Designing a nanobody against a Nostocaceae DNA polymerase

A leucine sits in a loop just past the end of a strand, flanked by methionine on one side and by alanine and proline on the other. This greasy stretch belongs to our target, a DNA-directed DNA polymerase from Nostocaceae, possibly a single domain of it. The binder is a nanobody (VHH) of 119 residues. All structures and binding outcomes here are computed predictions, and none comes from an assay.

Target sequence: MQIANCYVQANRVRKSIGAETSFAQDLSDVGQMLQELEQITKIVEQRLDQHETRGRTLTLKVKFSDYHQITRSKTMLAPISELSTIFEIAKALFESIDLENRSIRLLGISLSNLDNAKQTQAIQLPLFQNGNIIF

Starting nanobody: QVQLVESGGGLVQAGGSLRLSCAASGITGILYAMGWYRQAPGKERELVAGIGSRTGSTYYADSVKGRFTISRDNAKNTVYLQMNSLKPEDTAVYYCAAQESIFSDYFYWGQGTQVTVSS

Folding the sequences together gives this model.
């Protein structure tokens, strides 16, 4: 007889690590948008290091002033965790978006398809850190 | 233009080993990363292993960790997948994939090589 489903301790692993920022005033200057994206990238890199993990899929989230939200993702064949690589991918995704002269209300970055993610159950809840929502 | 040619597939008994190779040609620079996907009948294609060309950073799917090893020979522009302790569940067509740069919108794909693991 095959072993029944006796494994009550299912391995539950963190599926993503990310951070996002809502702006008190919507941003319309691309240079400022990129500065904010870089700051979010630093937060994500620090959290990847804290969790001793790396991701293969980077997702950029942009919410416009009318609350329309879009995402852009890129999946890599090898895990990424380095700040410069995360930022260059996020920047490339951001530059691929036609803003259509709109202001943005929120920027976010997350890494998924994590490598070395582990067994301890984690309920991923939004947290605030330095004015950012981390998750 | 990058072209990928896989080899090394075949029929093997459970518990056995196979070594897949993928030779890349048409490279105008160093590829950012290479990897192996597999697709079993009726299932979606899944990434099995990947390796970064310059960092050597590797990825393995949970189902193959400890059994499969990806490696690269830069002199031959070739990546290998050493598959040990093979299980019937590993039966699939294995595809080599290459990512030219972090800015690439698509992967290059090989034609695939069949791996069949009999019990």
């Amino acid at each position: 007889m095959q072993i029944a489903n006796c494994y009550v301790q299912a391995n539950r692993v963190r599926k993503s690590i990310g951070a996002e920022t809502s702006f008190a005033q919507d941003l319309s200057d691309v240079g400022q948008m990129l500065q904010e994206l870089e700051q979010i990238t630093k937060i994500v890199e620090q959290r990847l290091d804290q969790h001793e993990t790396r991701g293969r899929t980077l997702t950029l989230k942009v919410k416009f002033s009318d609350y329309h939200q879009i995402t852009r993702s890129k999946t890599m064949l090898a895990p990424i965790s380095e700040l410069s690589t995360i930022f260059e991918i996020a920047k490339a995704l951001f530059e691929s978006i036609d803003l259509e002269n709109r202001s943005i209300r929120l920027l976010g970055i997350s890494l998924s398809n994590l490598d070395n993610a582990k067994q301890t159950q984690a309920i991923q809840l939004p947290l605030f850190q330095n004015g950012n929502i981390i998750f | 233009q990058v072209q990928l040619v896989e080899s090394g597939g075949g029929l093997v008994q459970a518990g056995g080993s196979l070594r897949l190779s993928c030779a890349a040609s048409g490279i105008t620079g160093i590829l950012y990363a290479m990897g192996w996907y597999r697709q079993a009948p009726g299932k979606e294609r899944e990434l099995v292993a990947g390796i970064g060309s310059r960092t050597g950073s590797t990825y393995y799917a949970d189902s193959v960790k400890g059994r499969f090893t990806i490696s690269r020979d830069n002199a031959k522009n070739t990546v290998y997948l050493q598959m040990n302790s093979l299980k019937p569940e590993d039966t699939a067509v294995y595809y080599c994939a290459a990512q030219e740069s972090i800015f690439s919108d698509y992967f290059y794909w090989g034609q695939g090589t069949q791996v069949t693991v009999s019990s």

Residues are numbered sequentially along each chain, not by an antibody scheme. The leucine is the target's L77, and in the starting model it meets the binder's A33 in CDR1, Y37 in the framework, and A97, Q99 and F107 in CDR3. Each variant is compared with the baseline, the best design up to that point. Edits always refer to the binder.

1. Were the binder to carry M34W, in CDR1, how would it fare against the baseline? Result: likely worse. M34 only grazes the target's L77, and with tryptophan there the binder cannot be placed with confidence. This position usually faces the nanobody's core, so a bulky ring may disturb the fold around the binding surface.

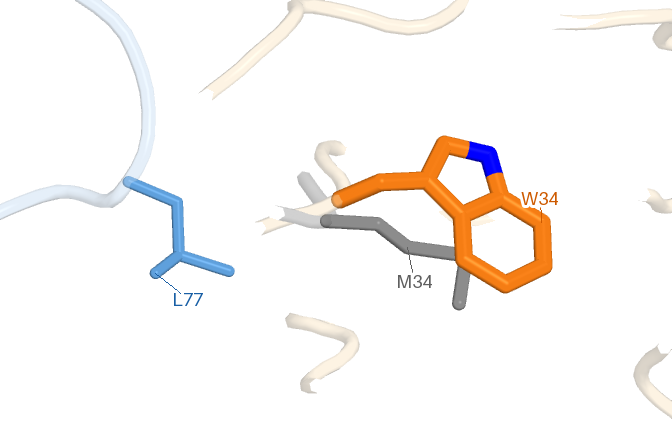
The M34W edit near the target's L77, with the old side chain in gray, the new one in orange and target residues in blue. Each close-up shows one of several predicted models, with close polar atoms joined by dashes; the discussion ignores those that don't recur across predictions.

2. Would the Y32R variant, also in CDR1, bind more weakly than the baseline or more strongly? Result: much more weakly, the prediction says. Y32 rests against the target's M76, whereas the arginine variant has no reliable pose. An aromatic face suits a methionine, and a flexible, charged side chain is probably a poor substitute.

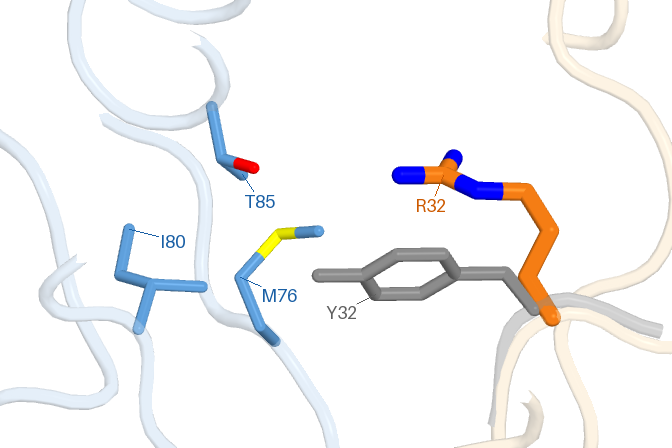
Y32R laid onto the earlier design's pose, with the target's M76, I80 and T85.

3. Would A97I, at the base of CDR3, make a stronger or a weaker candidate? Result: far weaker, by prediction. The methyl group of A97 touches the target's L77, but isoleucine leaves the complex without a dependable arrangement. Although both side chains are hydrophobic, the larger one plausibly takes up room that the leucine needs.

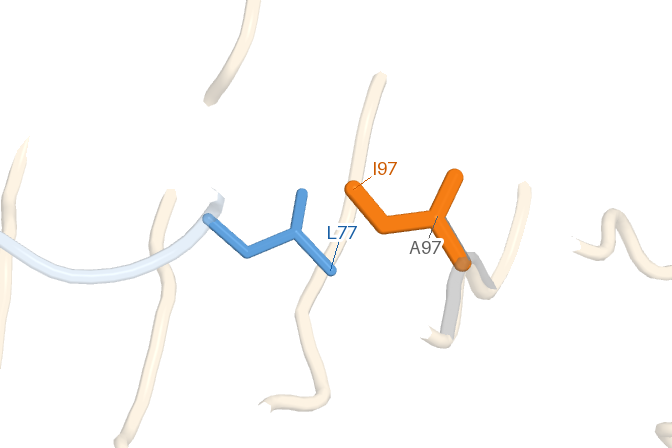
A97I laid onto the earlier design's pose, beside the target's L77.

4. How would a binder carrying Q99E, in CDR3, fare? Result: likely far worse than the baseline. Q99 lies against the target's M76 and L77 and hydrogen-bonds to the L77 backbone, while the glutamate variant finds no convincing pose. Glutamate keeps the shape but adds a charge and loses the amide's hydrogen-bond donor, which would matter if the partner is a backbone carbonyl.

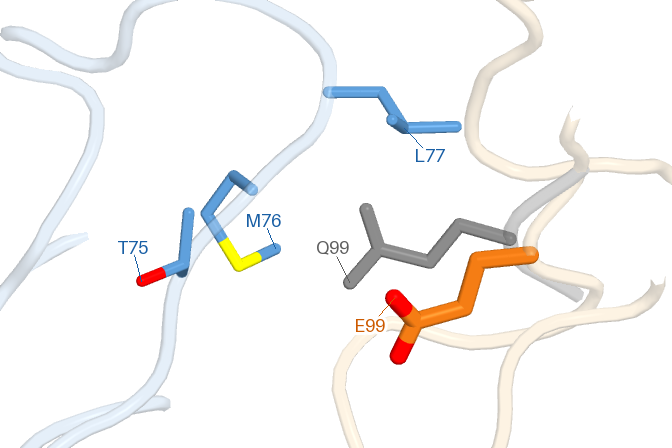
Q99E laid onto the earlier design's pose, with the target's T75, M76 and L77.

5. Would the G50T variant, in CDR2, bind more weakly or more strongly? Result: more strongly, the prediction says. Glycine hardly reaches the target's L77, whereas threonine sits against both L77 and A78. A small side chain appears to fill a gap beside the loop, outweighing a contact lost between the binder's Y59 and the target's R56. G50T joins the baseline.

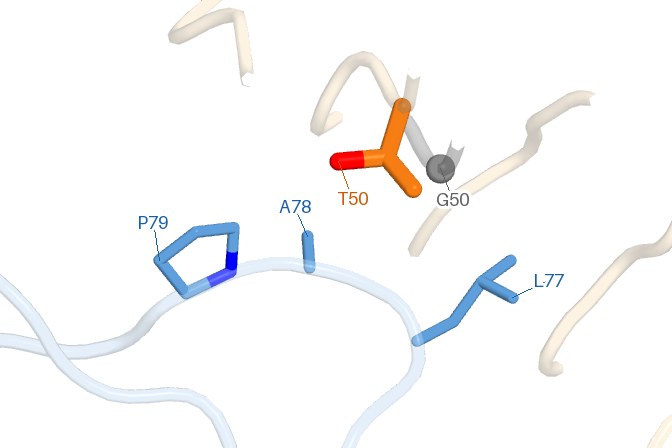
G50T beside the target's L77, A78 and P79.

6. Would A98E, in CDR3, give a stronger or a weaker candidate? Result: weaker, by prediction. Alanine and glutamate alike only brush the target's L77, so the contacts do not explain the drop. One possibility is that the longer, charged side chain fits poorly within the nanobody itself.

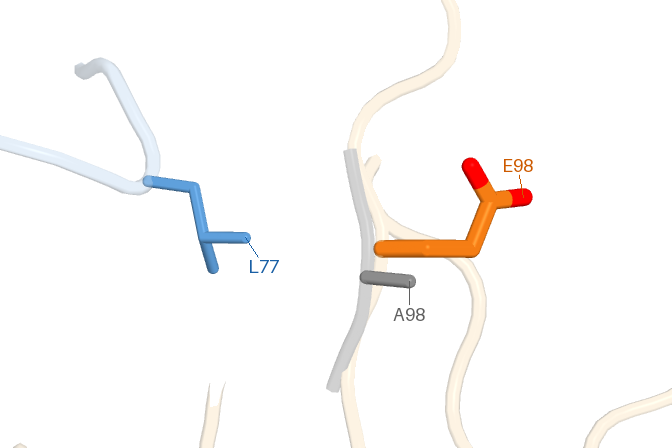
A98E near the target's L77.

7. Were the binder to carry Q99F, how would it compare with the baseline? Result: likely far worse. Glutamine touches the target's L77 and bonds to its backbone, but with phenylalanine no pose can be trusted. A ring might seem a natural partner for leucine, yet it is bulkier and cannot replace that hydrogen bond.

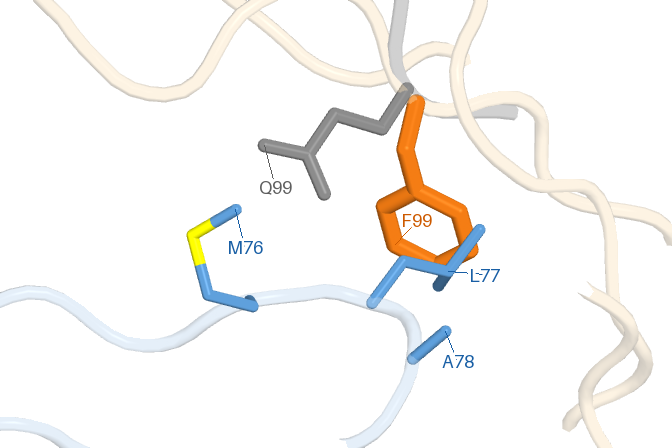
Q99F laid onto the earlier design's pose, with the target's M76, L77 and A78.

8. Would the Q99I variant bind more weakly or more strongly? Result: much more weakly, the prediction says. Glutamine's contacts with the target's L77 again give way to an uncertain placement. Acidic, aromatic and aliphatic replacements all fare badly, which suggests that the position needs the amide's bond to the backbone.

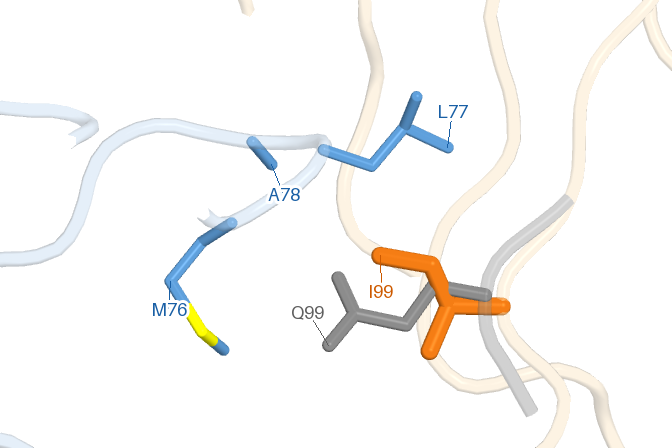
Q99I laid onto the earlier design's pose, with the target's M76, L77 and A78.

9. Would Y59L, in CDR2, make a stronger or a weaker candidate? Result: neither; it is predicted to be about equivalent. Leucine keeps tyrosine's contacts with the target's P79 and D115, though the binder's T50 loses touch with the target's A78. The tyrosine hydroxyl seems dispensable here, but with no gain the baseline keeps Y59.

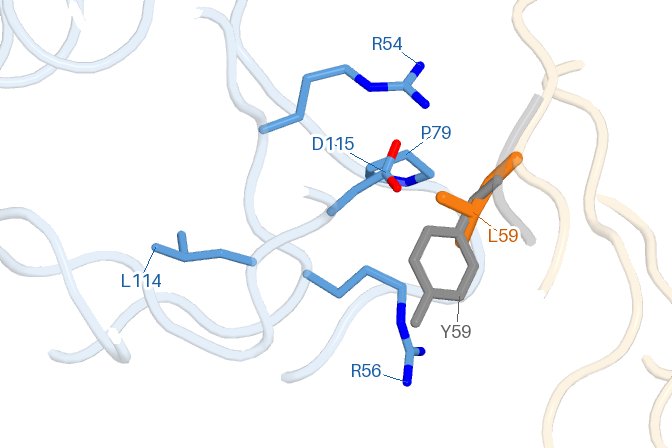
Y59L among the target's R54, R56, P79, L114 and D115.

10. How would a binder with F107I, in CDR3, fare? Result: likely far worse than the baseline. F107 lies against the target's M76 and L77, while isoleucine holds no consistent contact with the target. A shorter side chain that branches near the backbone probably cannot reach as the ring does.

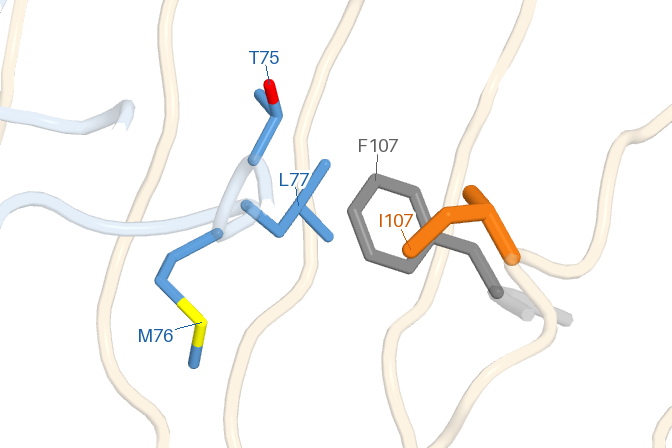
F107I with the target's T75, M76 and L77.

11. Would the F107L variant bind more weakly or more strongly? Result: more weakly, the prediction says. Leucine keeps the contact with the target's L77 but gives up M76, and a contact gained between the binder's I102 and the target's I89 does not make up the difference. Leucine branches farther out than isoleucine, which may explain the milder loss.

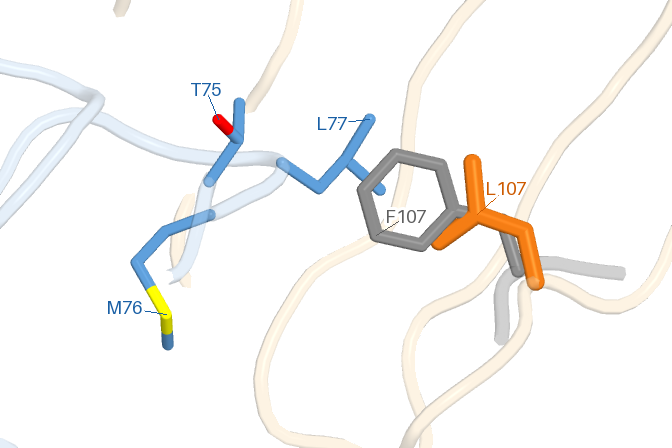
F107L with the target's T75, M76 and L77.

12. Would F107Y be a stronger or a weaker candidate? Result: far weaker, by prediction. Tyrosine retains the ring's contacts with the target's M76 and L77 and adds hydrogen bonds to the backbone of T75, M76 and L77. The contacts alone therefore do not explain the outcome. Burying a hydroxyl in a tight space may cost more than those bonds return.

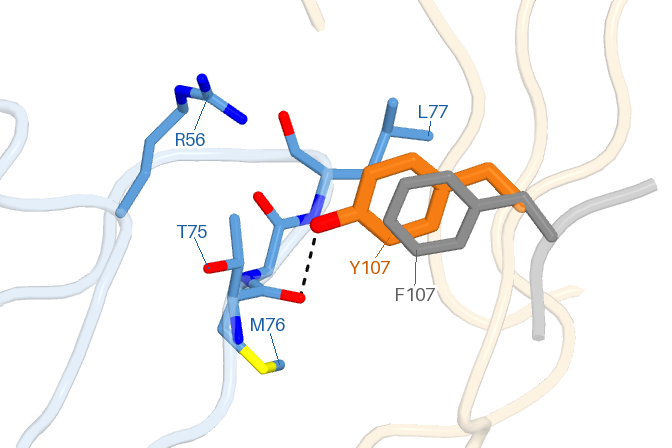
F107Y with the target's R56, T75, M76 and L77.

13. Were the binder to carry Y59W, how would it do against the baseline? Result: likely better. Tryptophan meets the same target residues as tyrosine, P79 and D115, so no new partner accounts for the gain. Since leucine and tyrosine perform alike here, the broader indole may simply cover the proline more fully. Y59W joins G50T in the baseline.

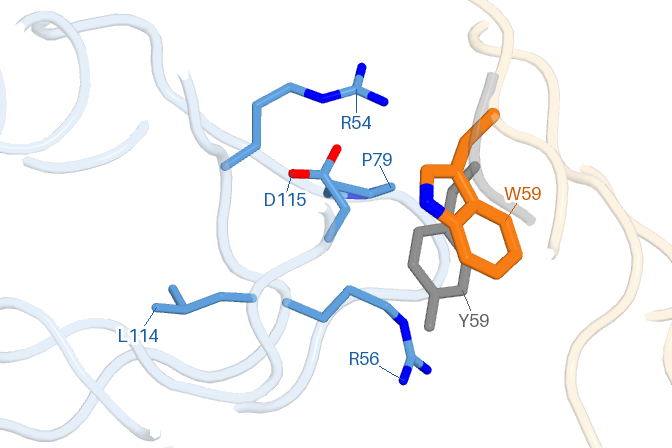
Y59W among the target's R54, R56, P79, L114 and D115.

14. Would the A97G variant bind more weakly or more strongly? Result: more weakly, the prediction says. Without the methyl group, the position scarcely touches the target's L77, and the binder shifts. Its Y37 loses a hydrogen bond to the target's R56, its L47 leaves that same arginine, and its F103 parts from the target's E88. With isoleucine also disfavored, alanine seems to be the size that fits.

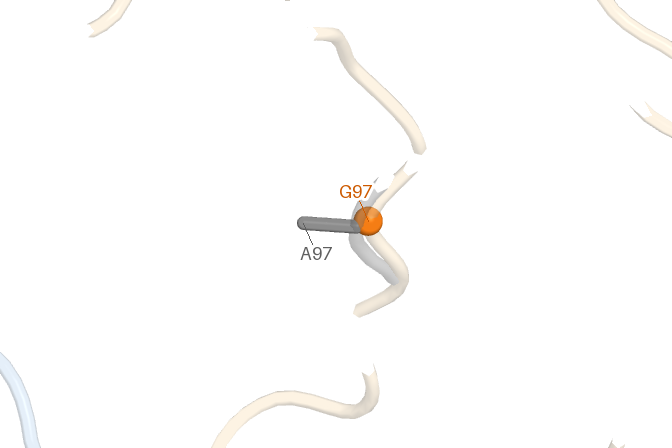
A97G with the old binder laid onto the new pose, and no target residue close enough to be drawn.

15. Would A98E, made now on the baseline with T50 and W59, be a stronger or a weaker candidate? Result: weaker again, by prediction. The position still only skims the target's L77 with either side chain, and this time the binder's F103 loses contact with the target's E88. That hints at an indirect effect on the shape of CDR3.

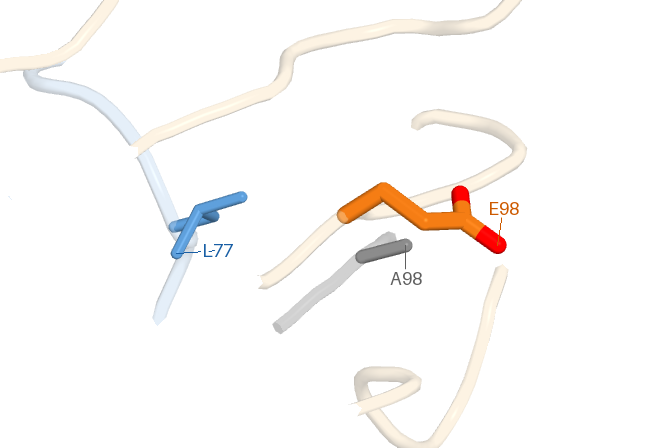
A98E on the updated baseline, near the target's L77.

16. How would a binder carrying F103Y, in CDR3, fare? Result: likely better than the baseline. F103 leans on the target's helical residues E88 and A92, and its backbone bonds to the target's K74. Tyrosine loses that backbone bond but stays against A92 and forms a hydrogen bond with E88. Unlike at position 107, the added hydroxyl has a carboxylate partner, which plausibly explains the gain. F103Y is kept.

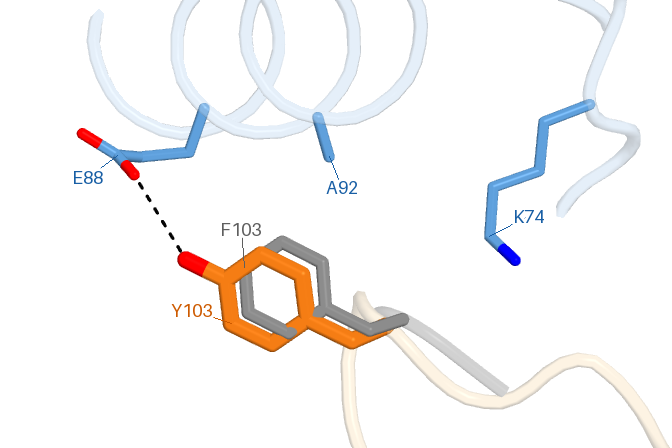
F103Y with the target's K74, E88 and A92.

The best design overall carries G50T, Y59W and F103Y. It is predicted to bind far better than the starting nanobody, and its interface is modelled with confidence.

Final nanobody: QVQLVESGGGLVQAGGSLRLSCAASGITGILYAMGWYRQAPGKERELVATIGSRTGSTWYADSVKGRFTISRDNAKNTVYLQMNSLKPEDTAVYYCAAQESIYSDYFYWGQGTQVTVSS

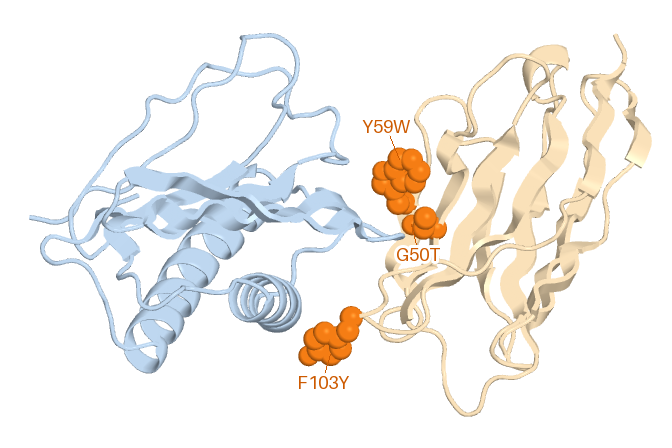
The whole final complex, with the target in pale blue, the binder in pale orange and the side chains that differ from the start as orange spheres.

What does this target want from a binder? The predictions favor a close fit around its M76 and L77. On the binder, that means an aromatic Y32, a small A97, a threonine in place of glycine at 50, a plain phenyl ring at 107, and a glutamine at 99 that bonds to the target's backbone. Farther out, they favor a broad ring at 59 over the target's P79 and a tyrosine at 103 that reaches the target's E88.

Other modelled contacts go untested by edits. The binder's A33 and Y37 line the target's L77, Y37 and L47 meet its R56, I102 touches its M76 and I89, and S104 and D105 hold its K74. In CDR2, the binder's R54 forms a salt bridge with the target's E82, while the binder's S57 and T58 hydrogen-bond to the target's own R54.

The predictions disfavor extra bulk at binder positions 34 and 97, glycine at 97, arginine at 32, glutamate at 98, and every replacement tried at 99 and 107. They favor keeping the fit around the target's leucine snug, and placing an extra hydroxyl where a polar side chain can meet it.